Biochemist: The target is phosphoribosyl-ATP pyrophosphatase from Cyanobacteriota: MSDPLQHLFSTICDRRDNPNEQSYTCKLLAGGDNKILKKIGEEAAEVVMACKDDDPDAIASEVADLLYHTLVAMAHHNVDVDAVYQHLEARRR

The starting minibinder is: SPKANWSPATIRTLERADRPAMRYVRIVMANIGGLSREVLRNFVYFLRLLDKAEDEDVVPTDEELEELVAASERLGALLREALQ

The predicted pose of the binder on its target:
Amino acid sequence: MSDPLQHLFSTICDRRDNPNEQSYTCKLLAGGDNKILKKIGEEAAEVVMACKDDDPDAIASEVADLLYHTLVAMAHHNVDVDAVYQHLEARRR
Amino acid sequence: SPKANWSPATIRTLERADRPAMRYVRIVMANIGGLSREVLRNFVYFLRLLDKAEDEDVVPTDEELEELVAASERLGALLREALQ
């Protein structure tokens, strides 16, 4: 697995397209924007607090949680992770 | 839906607590670098209680609903004070 974000995104999309599971991801997707976007706000606040604490392990953990929930939002809106990579690559030029 | 079996009073209380949640998210995100740790912890706490109460697998207890309402009101007061 050479790209953990791509792998995670593919798993999230599978949950979106095959919603017969009782996973946390399926519950988020079923809740839509109201549920997903509240989680993004929550994780953003956690990242801020972890940074103010200067706690490297907490920072990494909360950034991972924020990334996960943003990928769920993208899947819900049918935005491919490759589109994000394209925007990031354009900023390098 | 498991919520179809919940009492109307439980559903109404949960909806009342949920109604300001997106407004709180907007306020917090617009001000996130300047809000105190106390405000941010109460924001996270409220959203975690709300998420648990909205879990369709488990009916919230009266005590959980009371704490959720109290957490919502406390957060609202903290945000009003922080933005004066």

Structural biologist: Every structure and every change in binding discussed here is computed rather than measured.

Biochemist: What does the binder mutation V25I do?

Structural biologist: It is expected to make little difference, so the start remains the running best. Valine and isoleucine at this helix 1 position both rest against target K38, and the extra carbon finds no new partner.

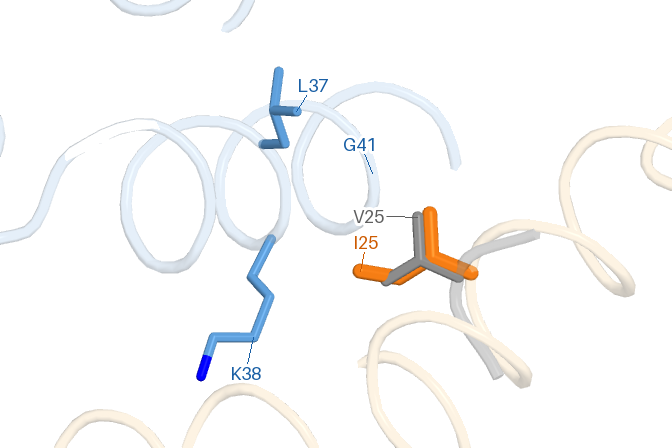
V25I near target L37, K38 and G41, with the old side chain gray, the new one orange and target residues blue. Throughout, dashed lines are the polar contacts of just the one model drawn; some don't hold up in repeat predictions, and the text doesn't count them.

Biochemist: What about M29Y/L50W?

Structural biologist: The pair is expected to hurt and is dropped. M29 in helix 1 lies against target A44, and L50 in helix 2 against target K38. The variant cannot be placed reliably, so crowding by either aromatic ring is only a guess.

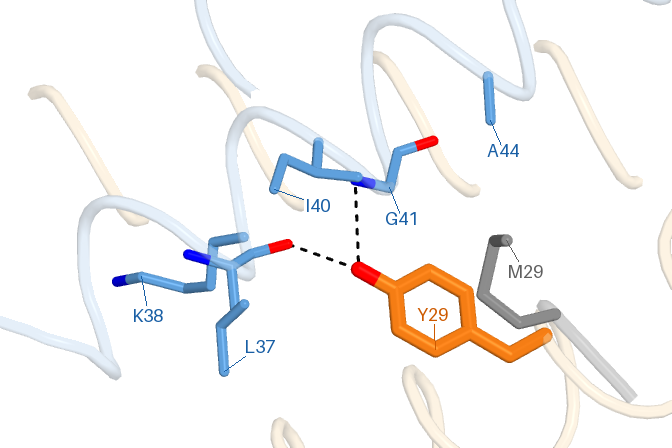
M29Y near target L37, K38, I40, G41 and A44.

Biochemist: And F43S/E54Q, both in helix 2?

Structural biologist: This is expected to be a weaker binder, so the start stays. F43 covers target G41 and A45, whose small size leaves room for a ring, while E54 forms a salt bridge with target K38. The new pose is uncertain, but losing either the ring or the charge could be costly.

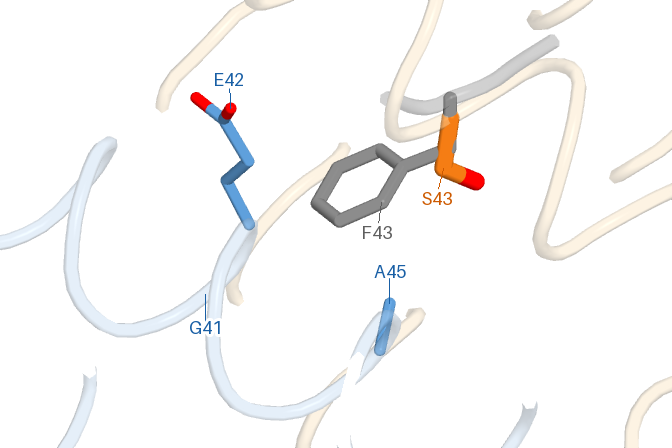
F43S near target G41, E42 and A45.

Biochemist: How does M29Y/G33E fare?

Structural biologist: It is expected to hurt and is set aside. In helix 1, M29 meets target A44 and G33 only grazes target K52; their replacements have no dependable placement. Both tyrosine variants lose ground, which hints that flexible methionine fits better, though neither isolates M29Y.

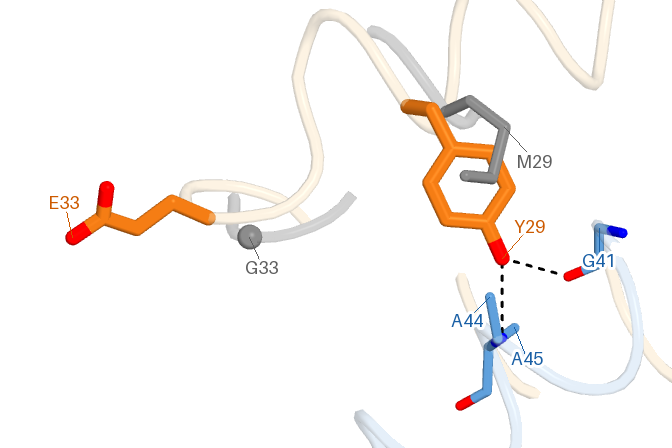
M29Y/G33E with target G41, A44 and A45.

Biochemist: What comes of D18P/L40F?

Structural biologist: A far weaker binder is expected, leaving the start in place. D18 in helix 1 pairs with target K38, and L40 in helix 2 nestles against target V48 and M49. Proline removes a charge and may distort the helix, and phenylalanine may be too bulky, but there is no trustworthy pose to settle it.

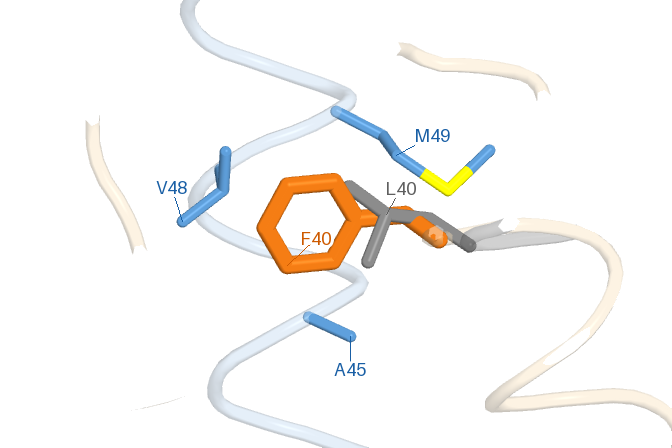
L40F near target A45, V48 and M49.

Biochemist: And the round with V25L/R37N?

Structural biologist: It is expected to help and becomes the running best. Position 25 shifts from target K38 to L37, a natural hydrophobic partner for leucine. In helix 2, R37's salt bridge to target D53 becomes a hydrogen bond from N37, which also lies against target M49 and K52. Either mutation could supply the gain.

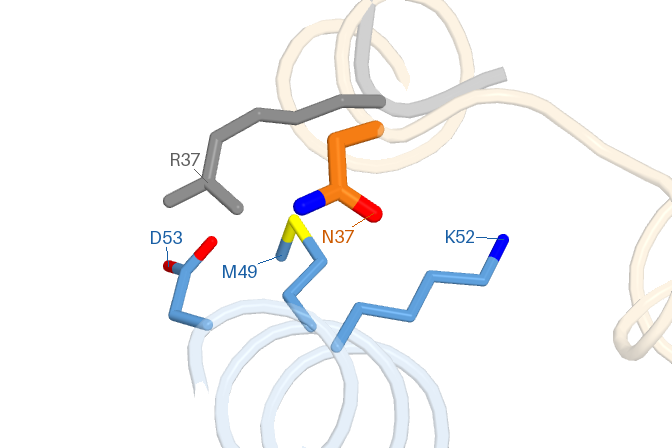
R37N near target M49, K52 and D53.

Biochemist: What does D18E do on that design?

Structural biologist: It is expected to hurt, so D18 stays. The longer glutamate hydrogen-bonds to target N34 but gives up the salt bridge with target K38, apparently a poor trade.

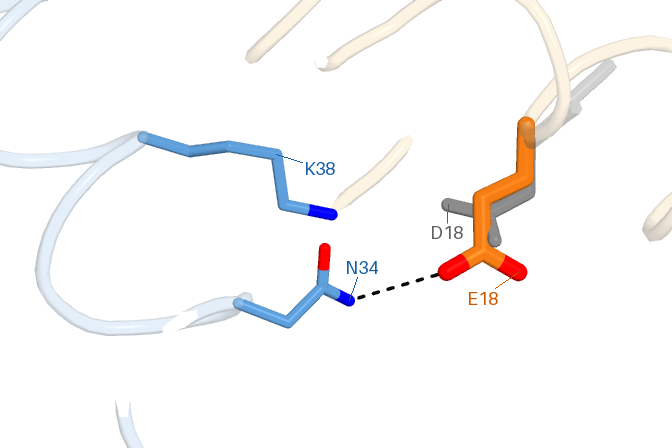
D18E near target N34 and K38.

Biochemist: How about N37H/R48K?

Structural biologist: That is expected to be a weaker binder and is not kept. H37 still touches target M49 but loses K52 and the hydrogen bond to D53. K48 in helix 2 preserves arginine's salt bridges to target E42 and E46, and binder D57 gains one with target K27. Histidine therefore seems the likelier cause, though it is not tested alone.

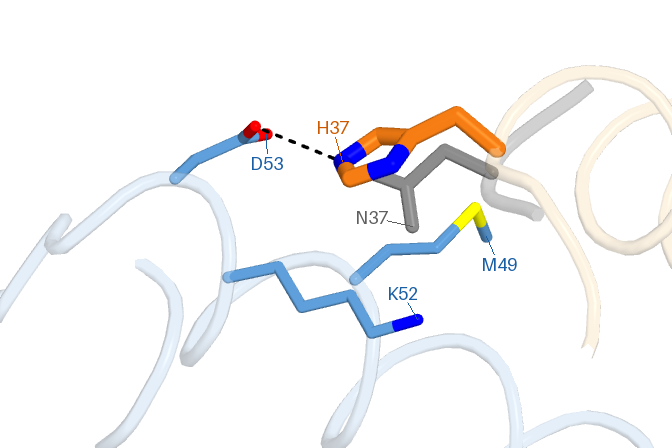
N37H near target M49, K52 and D53.

Biochemist: What happens with S36E/V44R?

Structural biologist: It is expected to hurt badly and is discarded. Loop residue S36 just brushes target K52, while V44 in helix 2 sits against target E42 and E46. The new charges look complementary, yet no clear binding arrangement emerges. Perhaps arginine cannot fit where valine does.

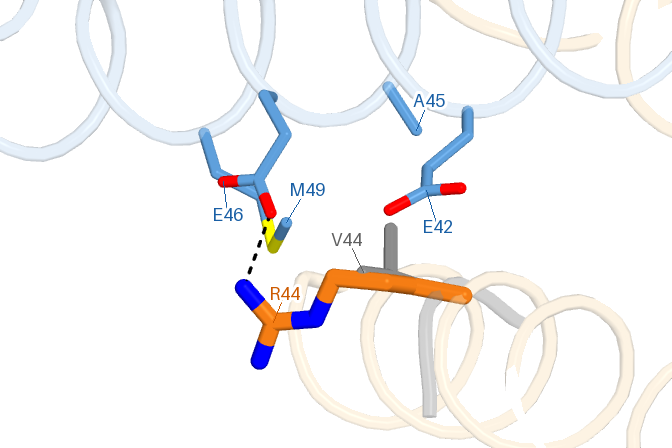
V44R near target E42, A45, E46 and M49.

Biochemist: And I32Y/R41Q?

Structural biologist: This variant is expected to be a much weaker binder, so neither mutation is kept. I32 in helix 1 contacts target A44 and V48, and R41 in helix 2 leans on target M49. With the new geometry unresolved, I can only suggest that tyrosine crowds that patch or glutamine covers the methionine less well.

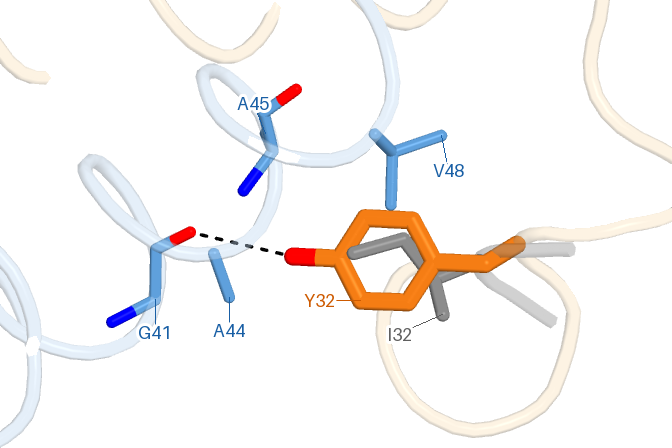
I32Y near target G41, A44, A45 and V48.

Biochemist: Where does L35E/N37V lead?

Structural biologist: It is expected to hurt greatly, and the running best is unchanged. The loop backbone at L35 hydrogen-bonds to target K52, and N37 to target D53. The variant's placement is unreliable, but valine has no polar side chain to offer, and glutamate might unsettle the loop.

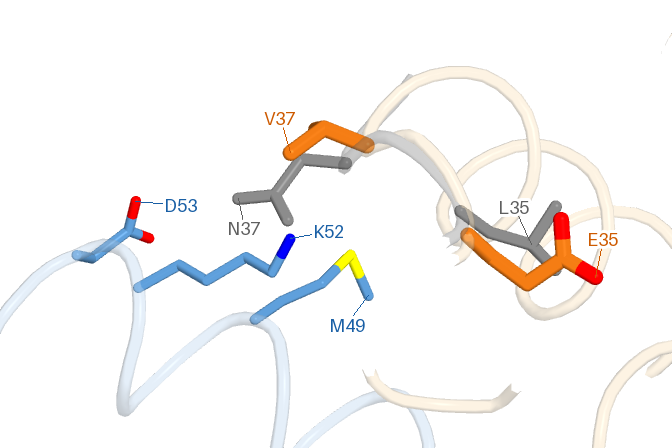
L35E/N37V with target M49, K52 and D53.

Biochemist: What about P20I/Y45R?

Structural biologist: A stronger binder is expected, and both mutations join the running best. Neither position 20 in helix 1 nor 45 in helix 2 touches the target consistently, before or after. Binder D18 gains a hydrogen bond to target N34, so the effect may be indirect; the mutated residues' contacts do not explain it.

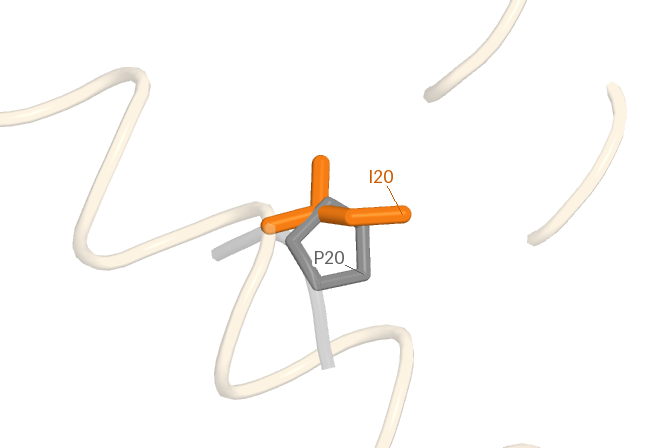
P20I, with no target residue close enough to draw.

Biochemist: And L35D?

Structural biologist: It is expected to hurt severely, so L35 stays. Leucine's bond to target K52 comes from its backbone, yet changing the side chain alone leaves no credible pose. Leucine may hold the loop in shape, or an acid may be unwelcome here; both ideas fit the L35E round too.

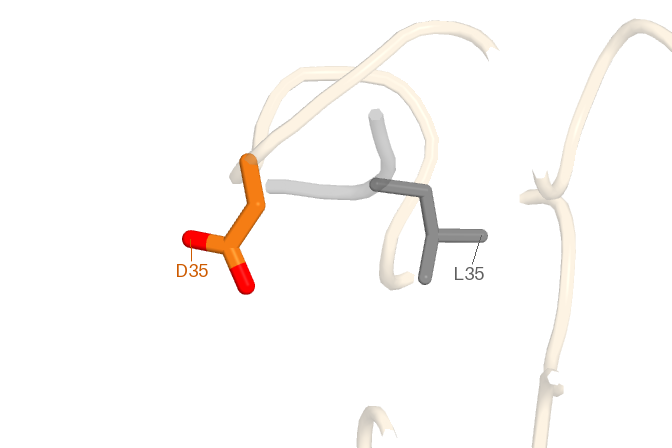
L35D laid onto the earlier design's pose, with no target residue close enough to draw.

Biochemist: How does A21K/S36N turn out?

Structural biologist: It is expected to be a far weaker binder and is dropped. A21 in helix 1 and S36 only skim target K38 and K52, respectively, and the variant's pose is doubtful, so contacts explain little. The new lysine might repel K38, or the loop may need serine, which the S36E round also removes.

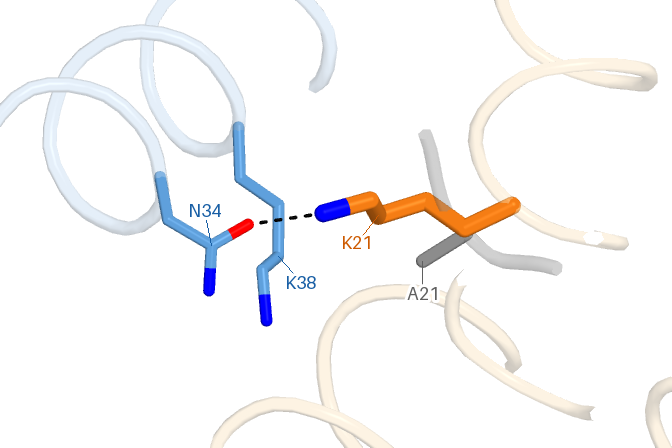
A21K near target N34 and K38.

Biochemist: What does L40I/F43W do?

Structural biologist: The pair is expected to hurt considerably, so the running best holds. L40 fits against target A45, V48 and M49, and F43 against target G41 and A45. The variant has no well-defined pose. Both replacements are hydrophobic, which suggests that shape matters on this patch as well.

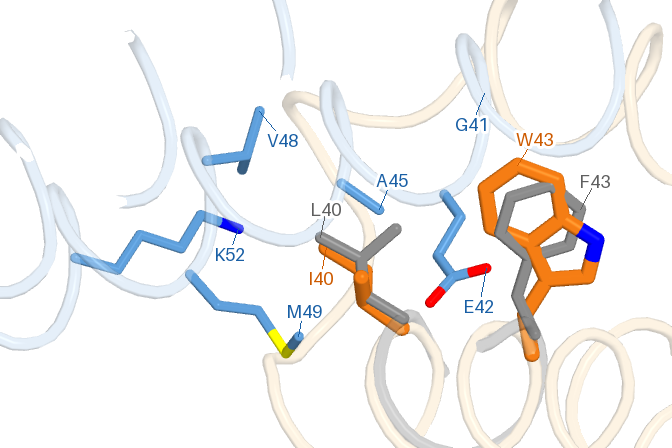
L40I/F43W with target G41, E42, A45, V48, M49 and K52.

Biochemist: And A4S/L25V?

Structural biologist: This is expected to hurt and is not carried forward. Loop position 4 has no lasting target contact either way, while V25 leaves target L37 for K38. That supports a preference for leucine, although A4S could contribute.

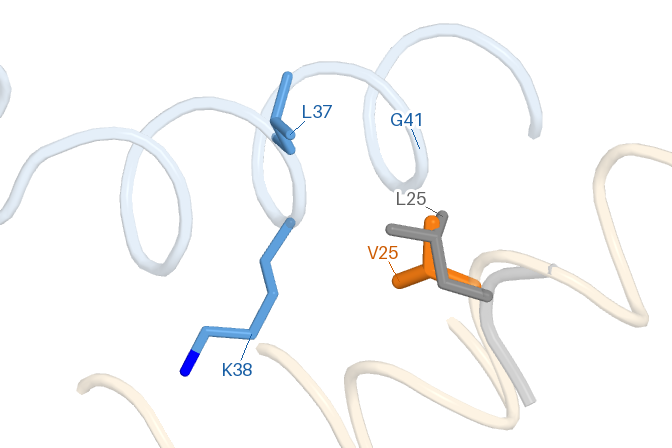
L25V near target L37, K38 and G41.

Biochemist: What does D18E do on the current running best?

Structural biologist: Here it is expected to help, and it is kept. Like D18, E18 holds both the hydrogen bond to target N34 and the salt bridge with target K38, so the contacts alone do not explain the gain. In the earlier round, glutamate loses that bridge. The backgrounds differ only by P20I/Y45R, which may position the longer side chain more favorably.

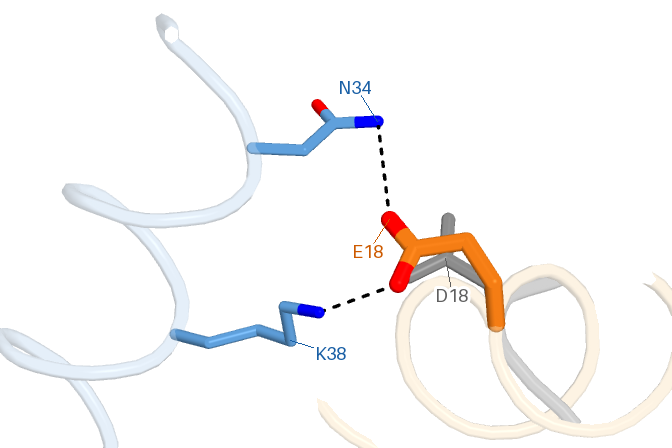
D18E beside target N34 and K38.

Biochemist: Which design is best overall?

Structural biologist: The one carrying D18E/P20I/V25L/R37N/Y45R, which has a confidently modelled interface and is expected to be a far stronger binder than the start: SPKANWSPATIRTLERAERIAMRYLRIVMANIGGLSNEVLRNFVRFLRLLDKAEDEDVVPTDEELEELVAASERLGALLREALQ

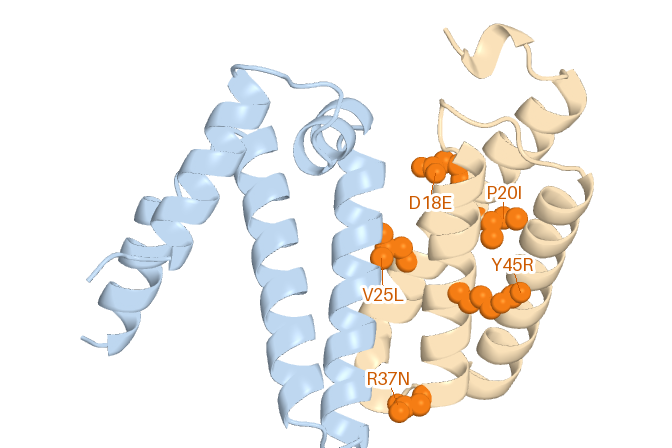
The whole final complex, with the target pale blue, the binder pale orange and side chains that differ from the start as orange spheres.

Biochemist: What does this target want from a binder?

Structural biologist: The predictions favor a closely fitted hydrophobic center: binder L25 against target L37, and binder M29, I32, L40 and F43 over target G41, A44, A45, V48 and M49. Binder M22, V44 and L47 add packing alongside.

Around that, they favor matched polar partners. The binder acids E18 and E54 meet target K38, D51 meets target K35, and basic R48 meets target E42 and E46. Binder N37 hydrogen-bonds to target D53, and the L35 backbone to target K52. Glutamate at 18 is favored only with P20I/Y45R present.

They argue against an acid at binder position 35. More tentatively, since those mutations come in pairs, they disfavor bulkier residues at 29, 32, 40 and 44, and replacing S36, N37 or F43.